Designing a minibinder against a bacterial BamD-like domain

The target is a bacterial protein containing an outer membrane lipoprotein BamD-like domain; the sequence used here may be just one domain of it.

Target sequence: MEGYLSKKEFRAFLEMGLARVAFMNKKWADAEQIYTRVVERYPDTSAAPEALYWRAVSHYKATNDHTVLGEVAEEFKQKYQDNIWAEKASVWGH

The site lies near the target's N-terminus, where a loop from G3 to S6 leads into a helix running from K7 to N25. Hydrophobic side chains such as F10, F13, L14, L18, V21 and M24 sit there alongside the charged K7, R11, E15 and R20. The binder has 90 residues and meets the site with its first and third helices and the loop after helix 1.

Starting design: DDDDEDADEILDALAEVFKKLLKAVDDDDDDYTEDFYYILASALAEIEKGFENAEGESDNANSGSTSAILAVLDYLRELLRMLIKAIRKR

This is the structural model for those sequences.
């Protein structure tokens, strides 16, 4: 019961909040960097697939390059099948 | 230029809150110490005060930025409540 929110998971969720604030502040590159940290440092937390999703959106916002969205949809099919964020990203796939 | 300039300042302050909490987590090498608990409880109190102020300002501001800020405050509040609950069960 206590393991449902470990210090590692709590830190990951704090990073997600910080990235969300950066995203809302239209600091797209900063948000992308923070979401990247979550994917790389906390890949086994529930935050990781969400961070992968918002990393792609942040990159798109920073660059206007929508092809990253299709690339991440394919990445979800390989890494995070049966996840709500994979379902959300699937609308970008072909 | 949008009506979002005041929201940008508030968002910067929120970022600082998240950074301070991340630092507190990183500085706590042991199982959730008494000092760590007091830091979290103090942050929650400040967030609750900010949440009350933002609700009062939203009646006057009437902007989408205010609604988004309240959602972030709610997220942070719930996250802190979950952690404090977990600490108290230890």
């Amino acid at each position: 019961m206590e393991g449902y929110l470990s210090k590692k998971e709590f830190r990951a969720f704090l990073e997600m909040g910080l990235a969300r604030v950066a995203f809302m502040n239209k600091k797209w590159a900063d948000a992308e960097q923070i979401y990247t940290r979550v994917v790389e440092r906390y890949p086994d937390t529930s935050a990781a697939p969400e961070a992968l999703y918002w990393r792609a959106v942040s990159h798109y916002k920073a660059t206007n390059d929508h092809t990253v969205l299709g690339e991440v949809a394919e990445e979800f099919k390989q890494k995070y099948q049966d996840n709500i964020w994979a379902e959300k990203a699937s609308v970008w796939g072909h | 230029d949008d009506d979002d300039e005041d929201a940008d300042e508030i968002l910067d302050a929120l970022a600082e809150v998240f950074k301070k909490l991340l630092k507190a987590v990183d500085d706590d090498d042991d199982d959730y110490t008494e000092d760590f608990y007091y830091i979290l409880a103090s942050a929650l109190a400040e967030i609750e005060k900010g949440f009350e102020n933002a609700e009062g300002e939203s009646d006057n501001a009437n902007s989408g930025s205010t609604s988004a800020i309240l959602a972030v405050l709610d997220y942070l509040r719930e996250l802190l409540r979950m952690l404090i609950k977990a600490i108290r069960k230890r």

All structures and shifts in binding described here are computed, and none has been checked by experiment. Each variant is made from the best design so far and compared with it. Changes always refer to the binder.

1. D30M, L40Q and L76I together are predicted to be harmful. Loop residue D30 hydrogen-bonds to the target's K7 through the backbone, whereas methionine only grazes it. Q40 in helix 2 moves against the target's F10, and position 76 makes no steady contact either way. The binder shifts, gaining contacts near the target's loop but losing those with R20 and M24, apparently a poor exchange. The starting design stays.

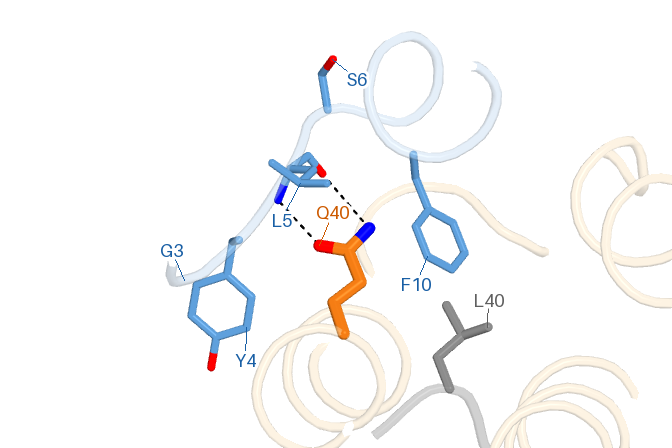
L40Q near target Y4, L5 and F10, with the old binder laid onto the new pose; the old side chain is gray, the new one orange and target residues blue. The close-ups each come from a single predicted structure, whose polar contacts are dashed; a bond that most other predictions lack is treated as absent in the text.

2. With L22I, V72L and L83Y, the design is expected to be a stronger binder. In helix 1, I22 keeps the target's R11 and L14 but lets go of E15. In helix 3, the longer L72 adds target V21 to R20 and M24, while Y83 adds target K7 to L5 and F10. Larger side chains may cover the site more fully, though no single change can be credited. All three carry forward.

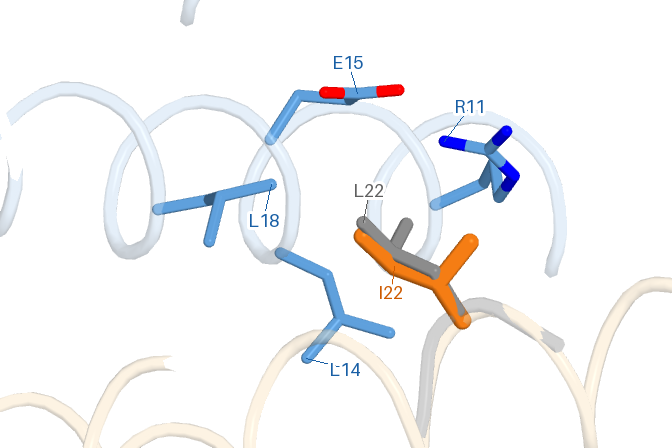
L22I with target R11, L14, E15 and L18.

3. V25A, A86E and K89Y are predicted to be very harmful. V25 in helix 1 nestles among the target's K7, F10 and R11 and makes a backbone hydrogen bond to K7; alanine holds none of these firmly. E86 only skims the target's loop, and position 89 stays clear. The emptied space at 25 is the likeliest cause, and the variant is dropped.

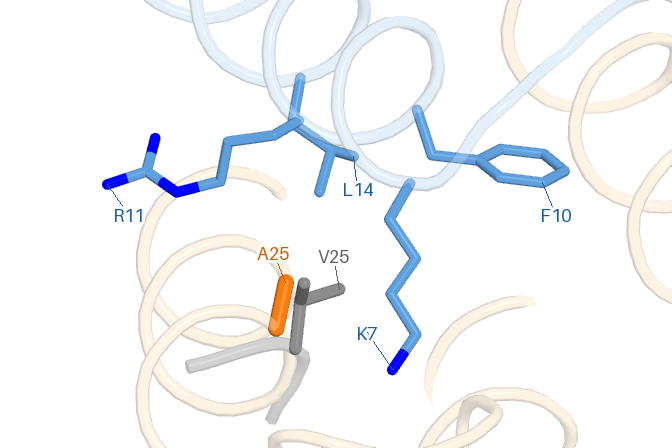
V25A with target K7, F10, R11 and L14.

4. Combining L11K, I22V and D31L gives what is expected to be a far weaker binder, and it is discarded. No reliable bound arrangement emerges, so only the old contacts can guide us. Binder L11 lies against the target's V21, M24 and N25, where lysine would bring charge to a largely hydrophobic patch. Valine also shortens the side chain facing target R11 and L14, while D31 has no steady contact to lose.

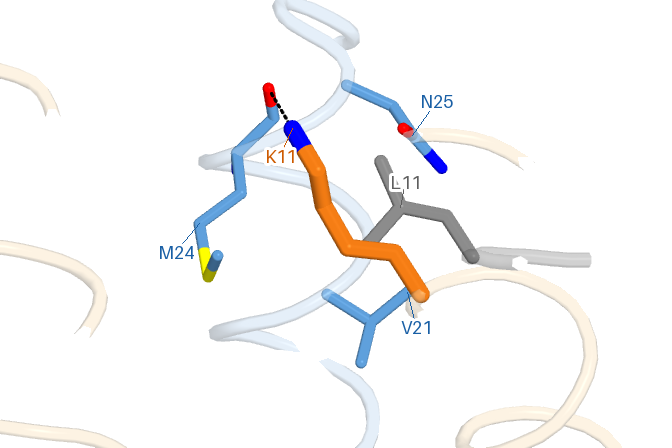
L11K with target V21, M24 and N25.

5. D8N, A15R and D35G are predicted to be helpful. A15 in helix 1 hardly reaches the target's L18 and V21, but arginine rests on both. Its long hydrocarbon stem can cover such residues while the charged tip stays in water. Position 8 still just brushes target N25, and position 35 remains away from the target. R15 is the plausible contributor, and all three changes are kept.

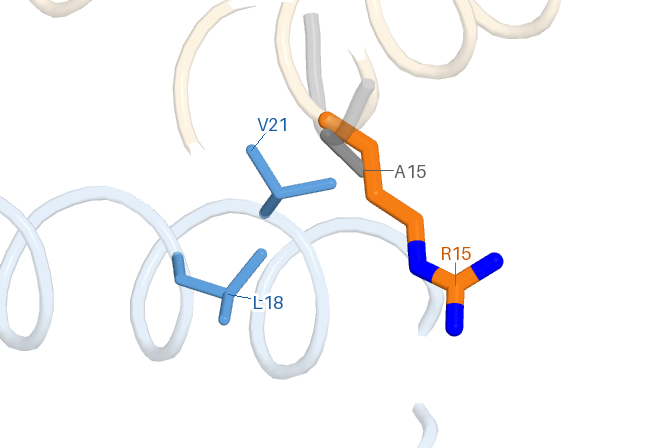
A15R with target L18 and V21.

6. The pair D26E and M82I is predicted to do great harm. Binder D26 forms a salt bridge with the target's R11. Glutamate, one carbon longer, loses that bridge and sits near the like charge of target E15. I82 still touches target L5, as methionine does. A misplaced charge seems the better explanation, a reminder that similar residues need not be interchangeable. Neither change is retained.

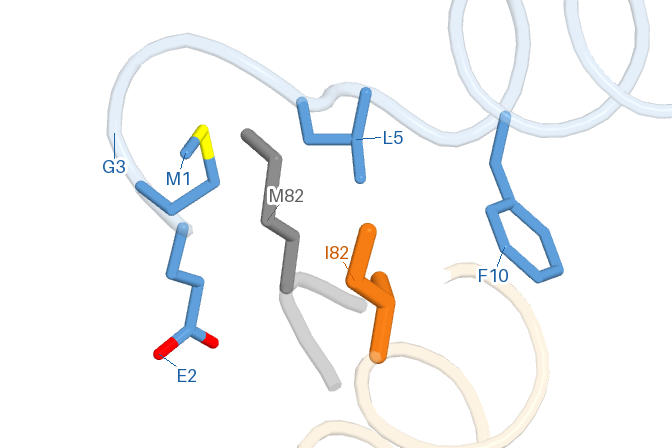
M82I with target G3, L5 and F10.

7. The variant carrying F18N, I22V and L80K is expected to bind much more weakly, and it has no dependable modelled position on the target. Binder F18 spans the target's L14, G17, L18 and V21; glycine has no side chain, leaving room for a ring. Small, polar asparagine probably cannot fill that space. V22 trims a neighboring contact and K80 puts charge near target F10, so the blame may be shared. The variant is set aside.

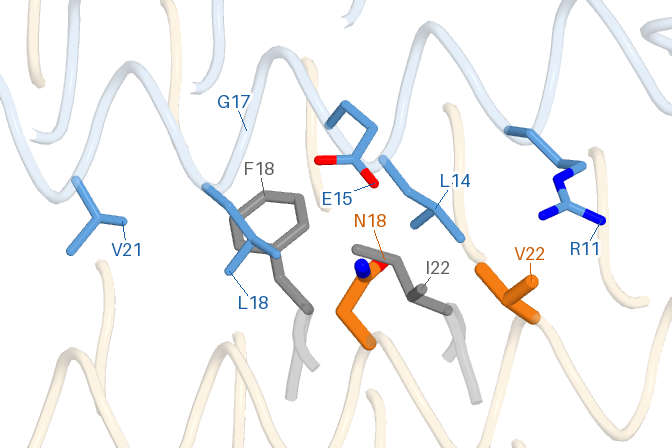
F18N and I22V with target R11, L14, E15, G17, L18 and V21.

8. A stronger binder is expected from E57I and A68E. Position 57 in helix 2 has no steady target contact before or after, and position 68 in helix 3 leans on the target's M24 as either alanine or glutamate. The contacts do not explain the gain. This becomes the best design so far.

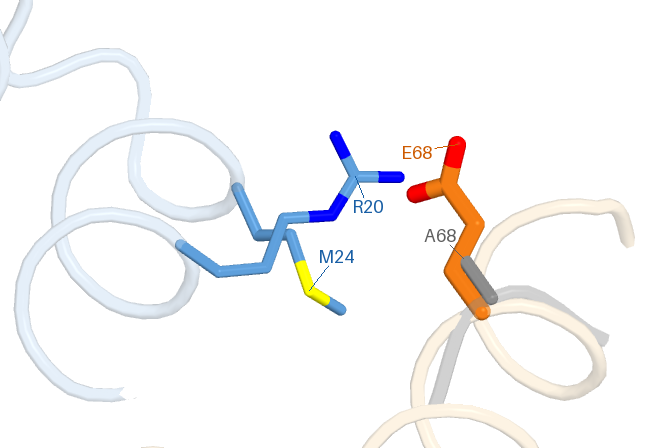
A68E with target R20 and M24.

9. Taken together, V17I, D30K and Y75F are predicted to be harmless, though no improvement. In the best design so far, binder D28 and D30 both form salt bridges with the target's K7, and this variant loses both. F75 in helix 3 exchanges tyrosine's hydrogen bond to the backbone of target F13 for nonpolar contact with that residue. Position 17 stays off the interface. These polar links seem dispensable, or their loss is offset; the changes are not adopted.

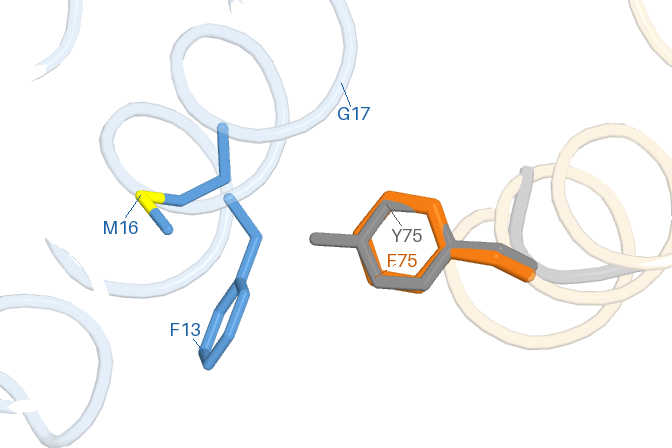
Y75F with target F13, M16 and G17.

10. E52A with Y75F leaves predicted binding about the same. Position 52 in helix 2 makes no steady contact, so this is a cleaner view of position 75. Again the ring settles against the target's F13 in place of the hydrogen bond, suggesting that the hydroxyl is optional. The best design so far keeps E52 and Y75.

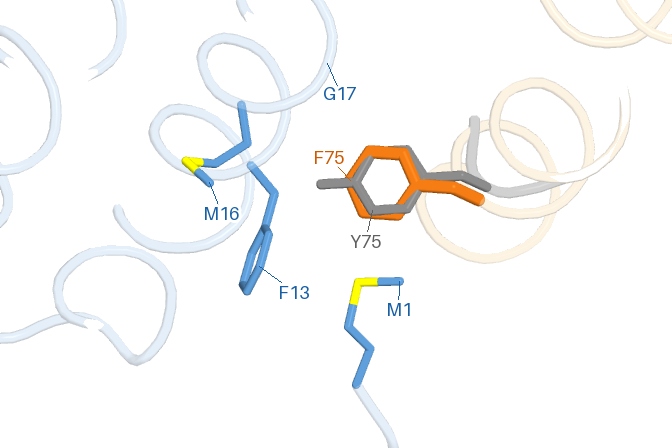
Y75F with target M1, F13, M16 and G17.

11. F18I, L21A and L73T are predicted to be severely harmful. I18 still meets the target's L14, G17 and L18 but falls short of V21. A21 touches target L14 with a much smaller side chain, and position 73 has no steady contact. Binder R15, K19 and I22 also lose contacts, so shrinking the hydrophobic face of helix 1 may loosen the whole helix's grip. None of this carries forward.

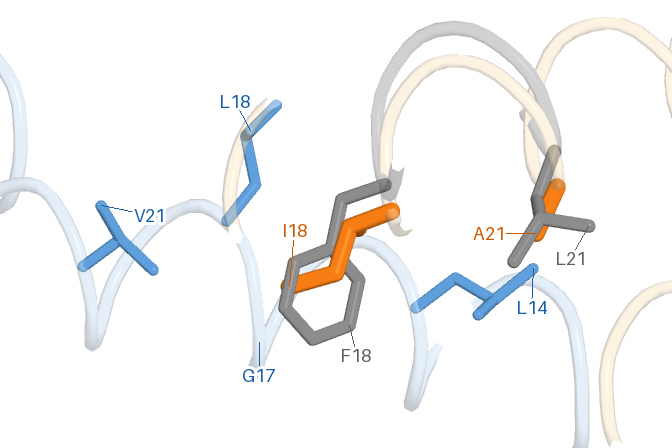
F18I and L21A with target L14, G17, L18 and V21.

12. With E68Y and L79M, a much weaker binder is expected. Y68 keeps the contact with the target's M24. In helix 3, however, L79 fits among target F10, F13 and L14, and methionine retains only F13. Binder Y75 also loses its hydrogen bond. Branched leucine seems to fill this cluster better than a flexible, unbranched chain, although Y68 could contribute to the loss. The variant is rejected.

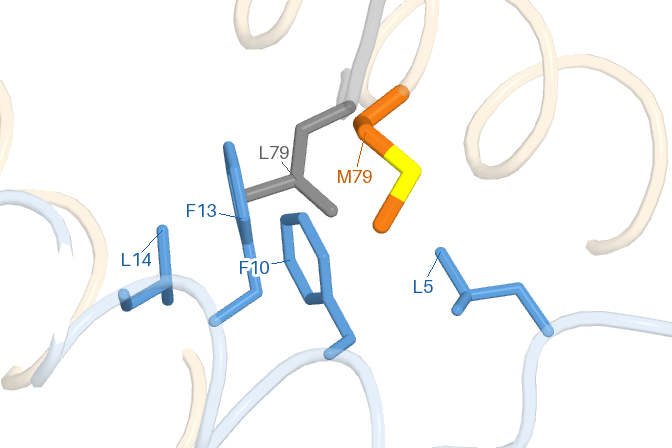
L79M with target L5, F10, F13 and L14.

13. R15Q, F18H and E68Y are predicted to be highly harmful and are left behind. The binder cannot be placed with any certainty. Beforehand, R15 covers the target's V21, F18 the stretch from L14 to V21, and E68 lies on M24. Histidine keeps a ring at 18, but a smaller, more polar one that plausibly suits this greasy surface poorly. The other changes may add to the damage.

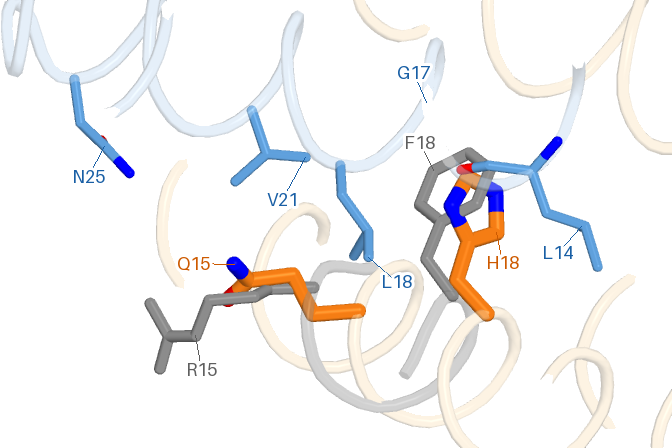
F18H and R15Q with target L14, G17, L18, V21 and N25.

14. Making E68K, L72E and L76Q in helix 3 is expected to weaken binding sharply. E72 gains a salt bridge with the target's R20 and touches M24, but K68 slips almost off M24, and Q76 only skims target G17 and R20. Binder Y75 loses its hydrogen bond and D28 its salt bridge. The new ion pair may not repay the replacement of two leucines with polar residues. The best design so far stands.

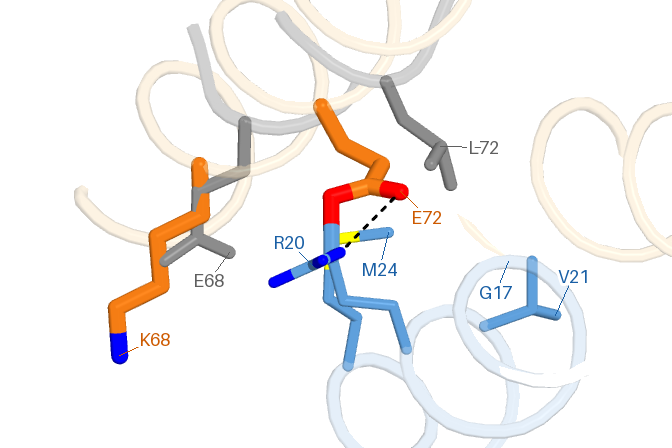
L72E and E68K with target G17, R20, V21 and M24.

15. For L21D, V25F and E68Q, the prediction is a far weaker binder, with no trustworthy bound structure. Aspartate replaces a leucine that rests on the target's L14, and burying a charge is costly. Phenylalanine may overfill the space valine occupies among target K7, F10 and R11. Q68 is a milder alteration beside target M24. These changes are abandoned.

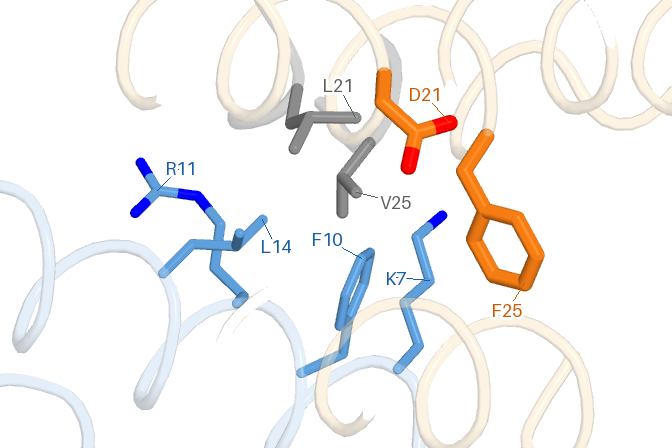
V25F and L21D with target K7, F10, R11 and L14, the variant laid onto the earlier design's pose.

16. K19Y, I69Y and Y83I are predicted to be strongly harmful. Y19 all but loses lysine's contact with the target's L18, while position 69 remains at the fringe of M24. I83 keeps target F10 and gains L14 but gives up L5 and K7, and the binder's loop loses its salt bridges to K7. That end of the site seems less well held, and the variant goes no further.

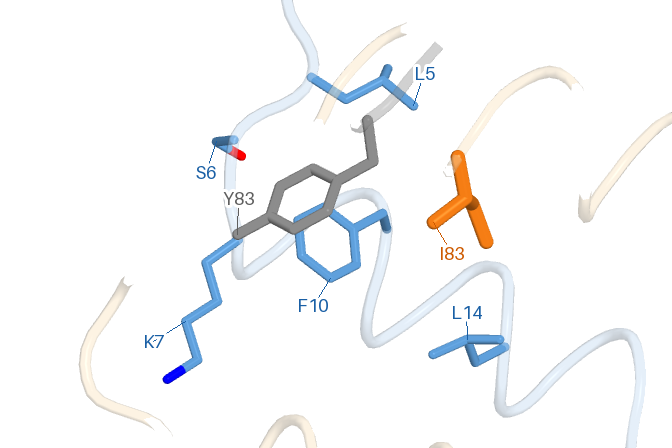
Y83I with target L5, K7, F10 and L14.

17. The combination D26G, L40K and M82Q is expected to bind far more weakly, and its placement is too uncertain to read. Glycine removes the acid paired with the target's R11 and tends to destabilize helices. K40 brings charge near target F10, and Q82 makes the side chain on target L5 polar. Any of these could be responsible; none is kept.

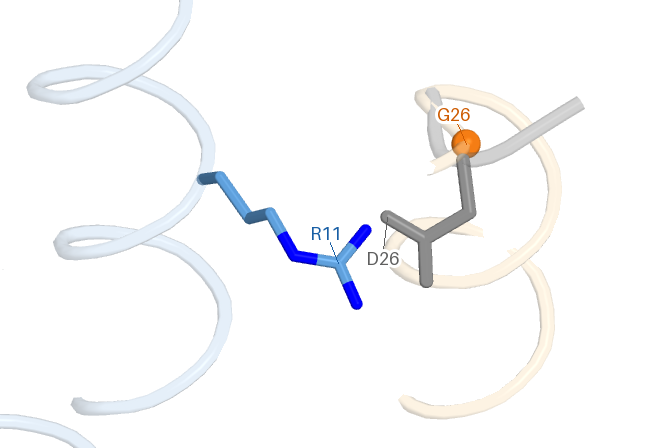
D26G with target R11.

18. M82Y and Y83H are predicted to be harmful. Y82 maintains the contact with the target's L5. H83 holds target L5 and F10 but no longer reaches K7. Leucine and isoleucine at 83 also miss K7, which suggests that tyrosine's reach matters, although each comparison includes other changes. M82 and Y83 stay.

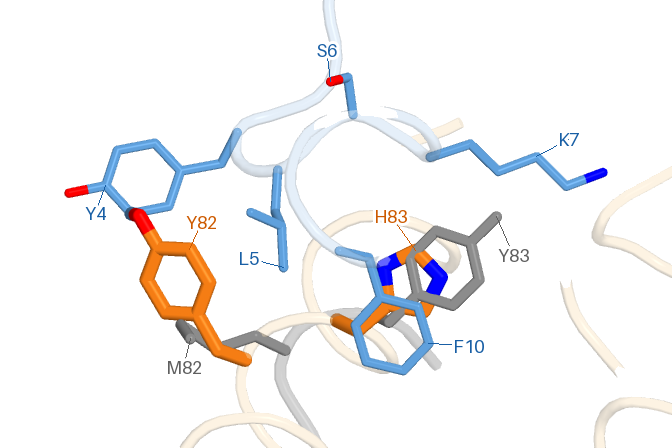
Y83H and M82Y with target Y4, L5, K7 and F10.

19. A much weaker binder is expected from L11A, F18I and L80Y. A11 loses the target's M24 and scarcely meets V21, I18 again misses V21, and Y80 gives up leucine's contact with target F10. The binder shifts, probably because hydrophobic contact is thinned at both ends of the site. The changes are not taken up.

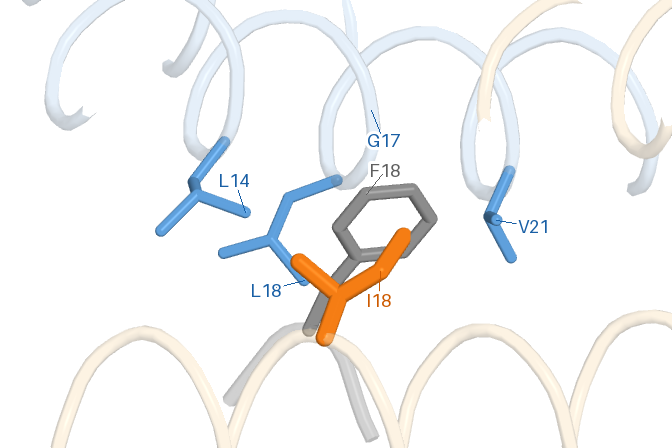
F18I with target L14, G17, L18 and V21.

The best design overall is variant 8, which carries D8N, A15R, L22I, D35G, E57I, A68E, V72L and L83Y. It is expected to be a far stronger binder than the starting design, and its interface is predicted with confidence.

Final design: DDDDEDANEILDALREVFKKLIKAVDDDDDDYTEGFYYILASALAEIEKGFENAEGISDNANSGSTSEILALLDYLRELLRMYIKAIRKR

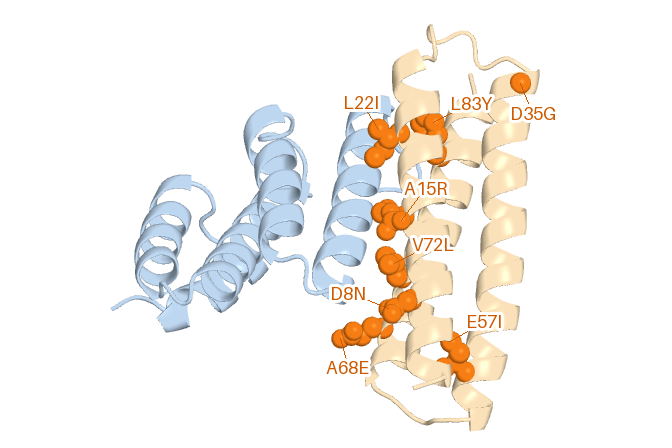
The whole final complex, with the target pale blue, the binder pale orange and side chains that differ from the start as orange spheres.

The predictions favor a continuous hydrophobic face against the target's helix, though grouped changes make each position's role an inference. On binder helix 1, that means phenylalanine at 18 over target L14 to V21, leucines at 11 and 21, isoleucine at 22 and a medium-sized valine at 25. The long stems of R15 and K19 cover target V21 and L18. On helix 3, they favor leucine at 72 by target R20, leucines at 79 and 80 by F10, methionine at 82 by L5, and tyrosine at 83 reaching K7. Either tyrosine or phenylalanine serves at 75.

Among the binder's charges, aspartate at 26 is favored for pairing with target R11, and glutamate at 68 belongs to the best design for unclear reasons. The loop's salt bridges to target K7 appear more negotiable. The predictions argue against shrinking the central hydrophobic side chains or making them polar, crowding position 25, moving an acid toward target E15, and giving up hydrophobic side chains for a new salt bridge.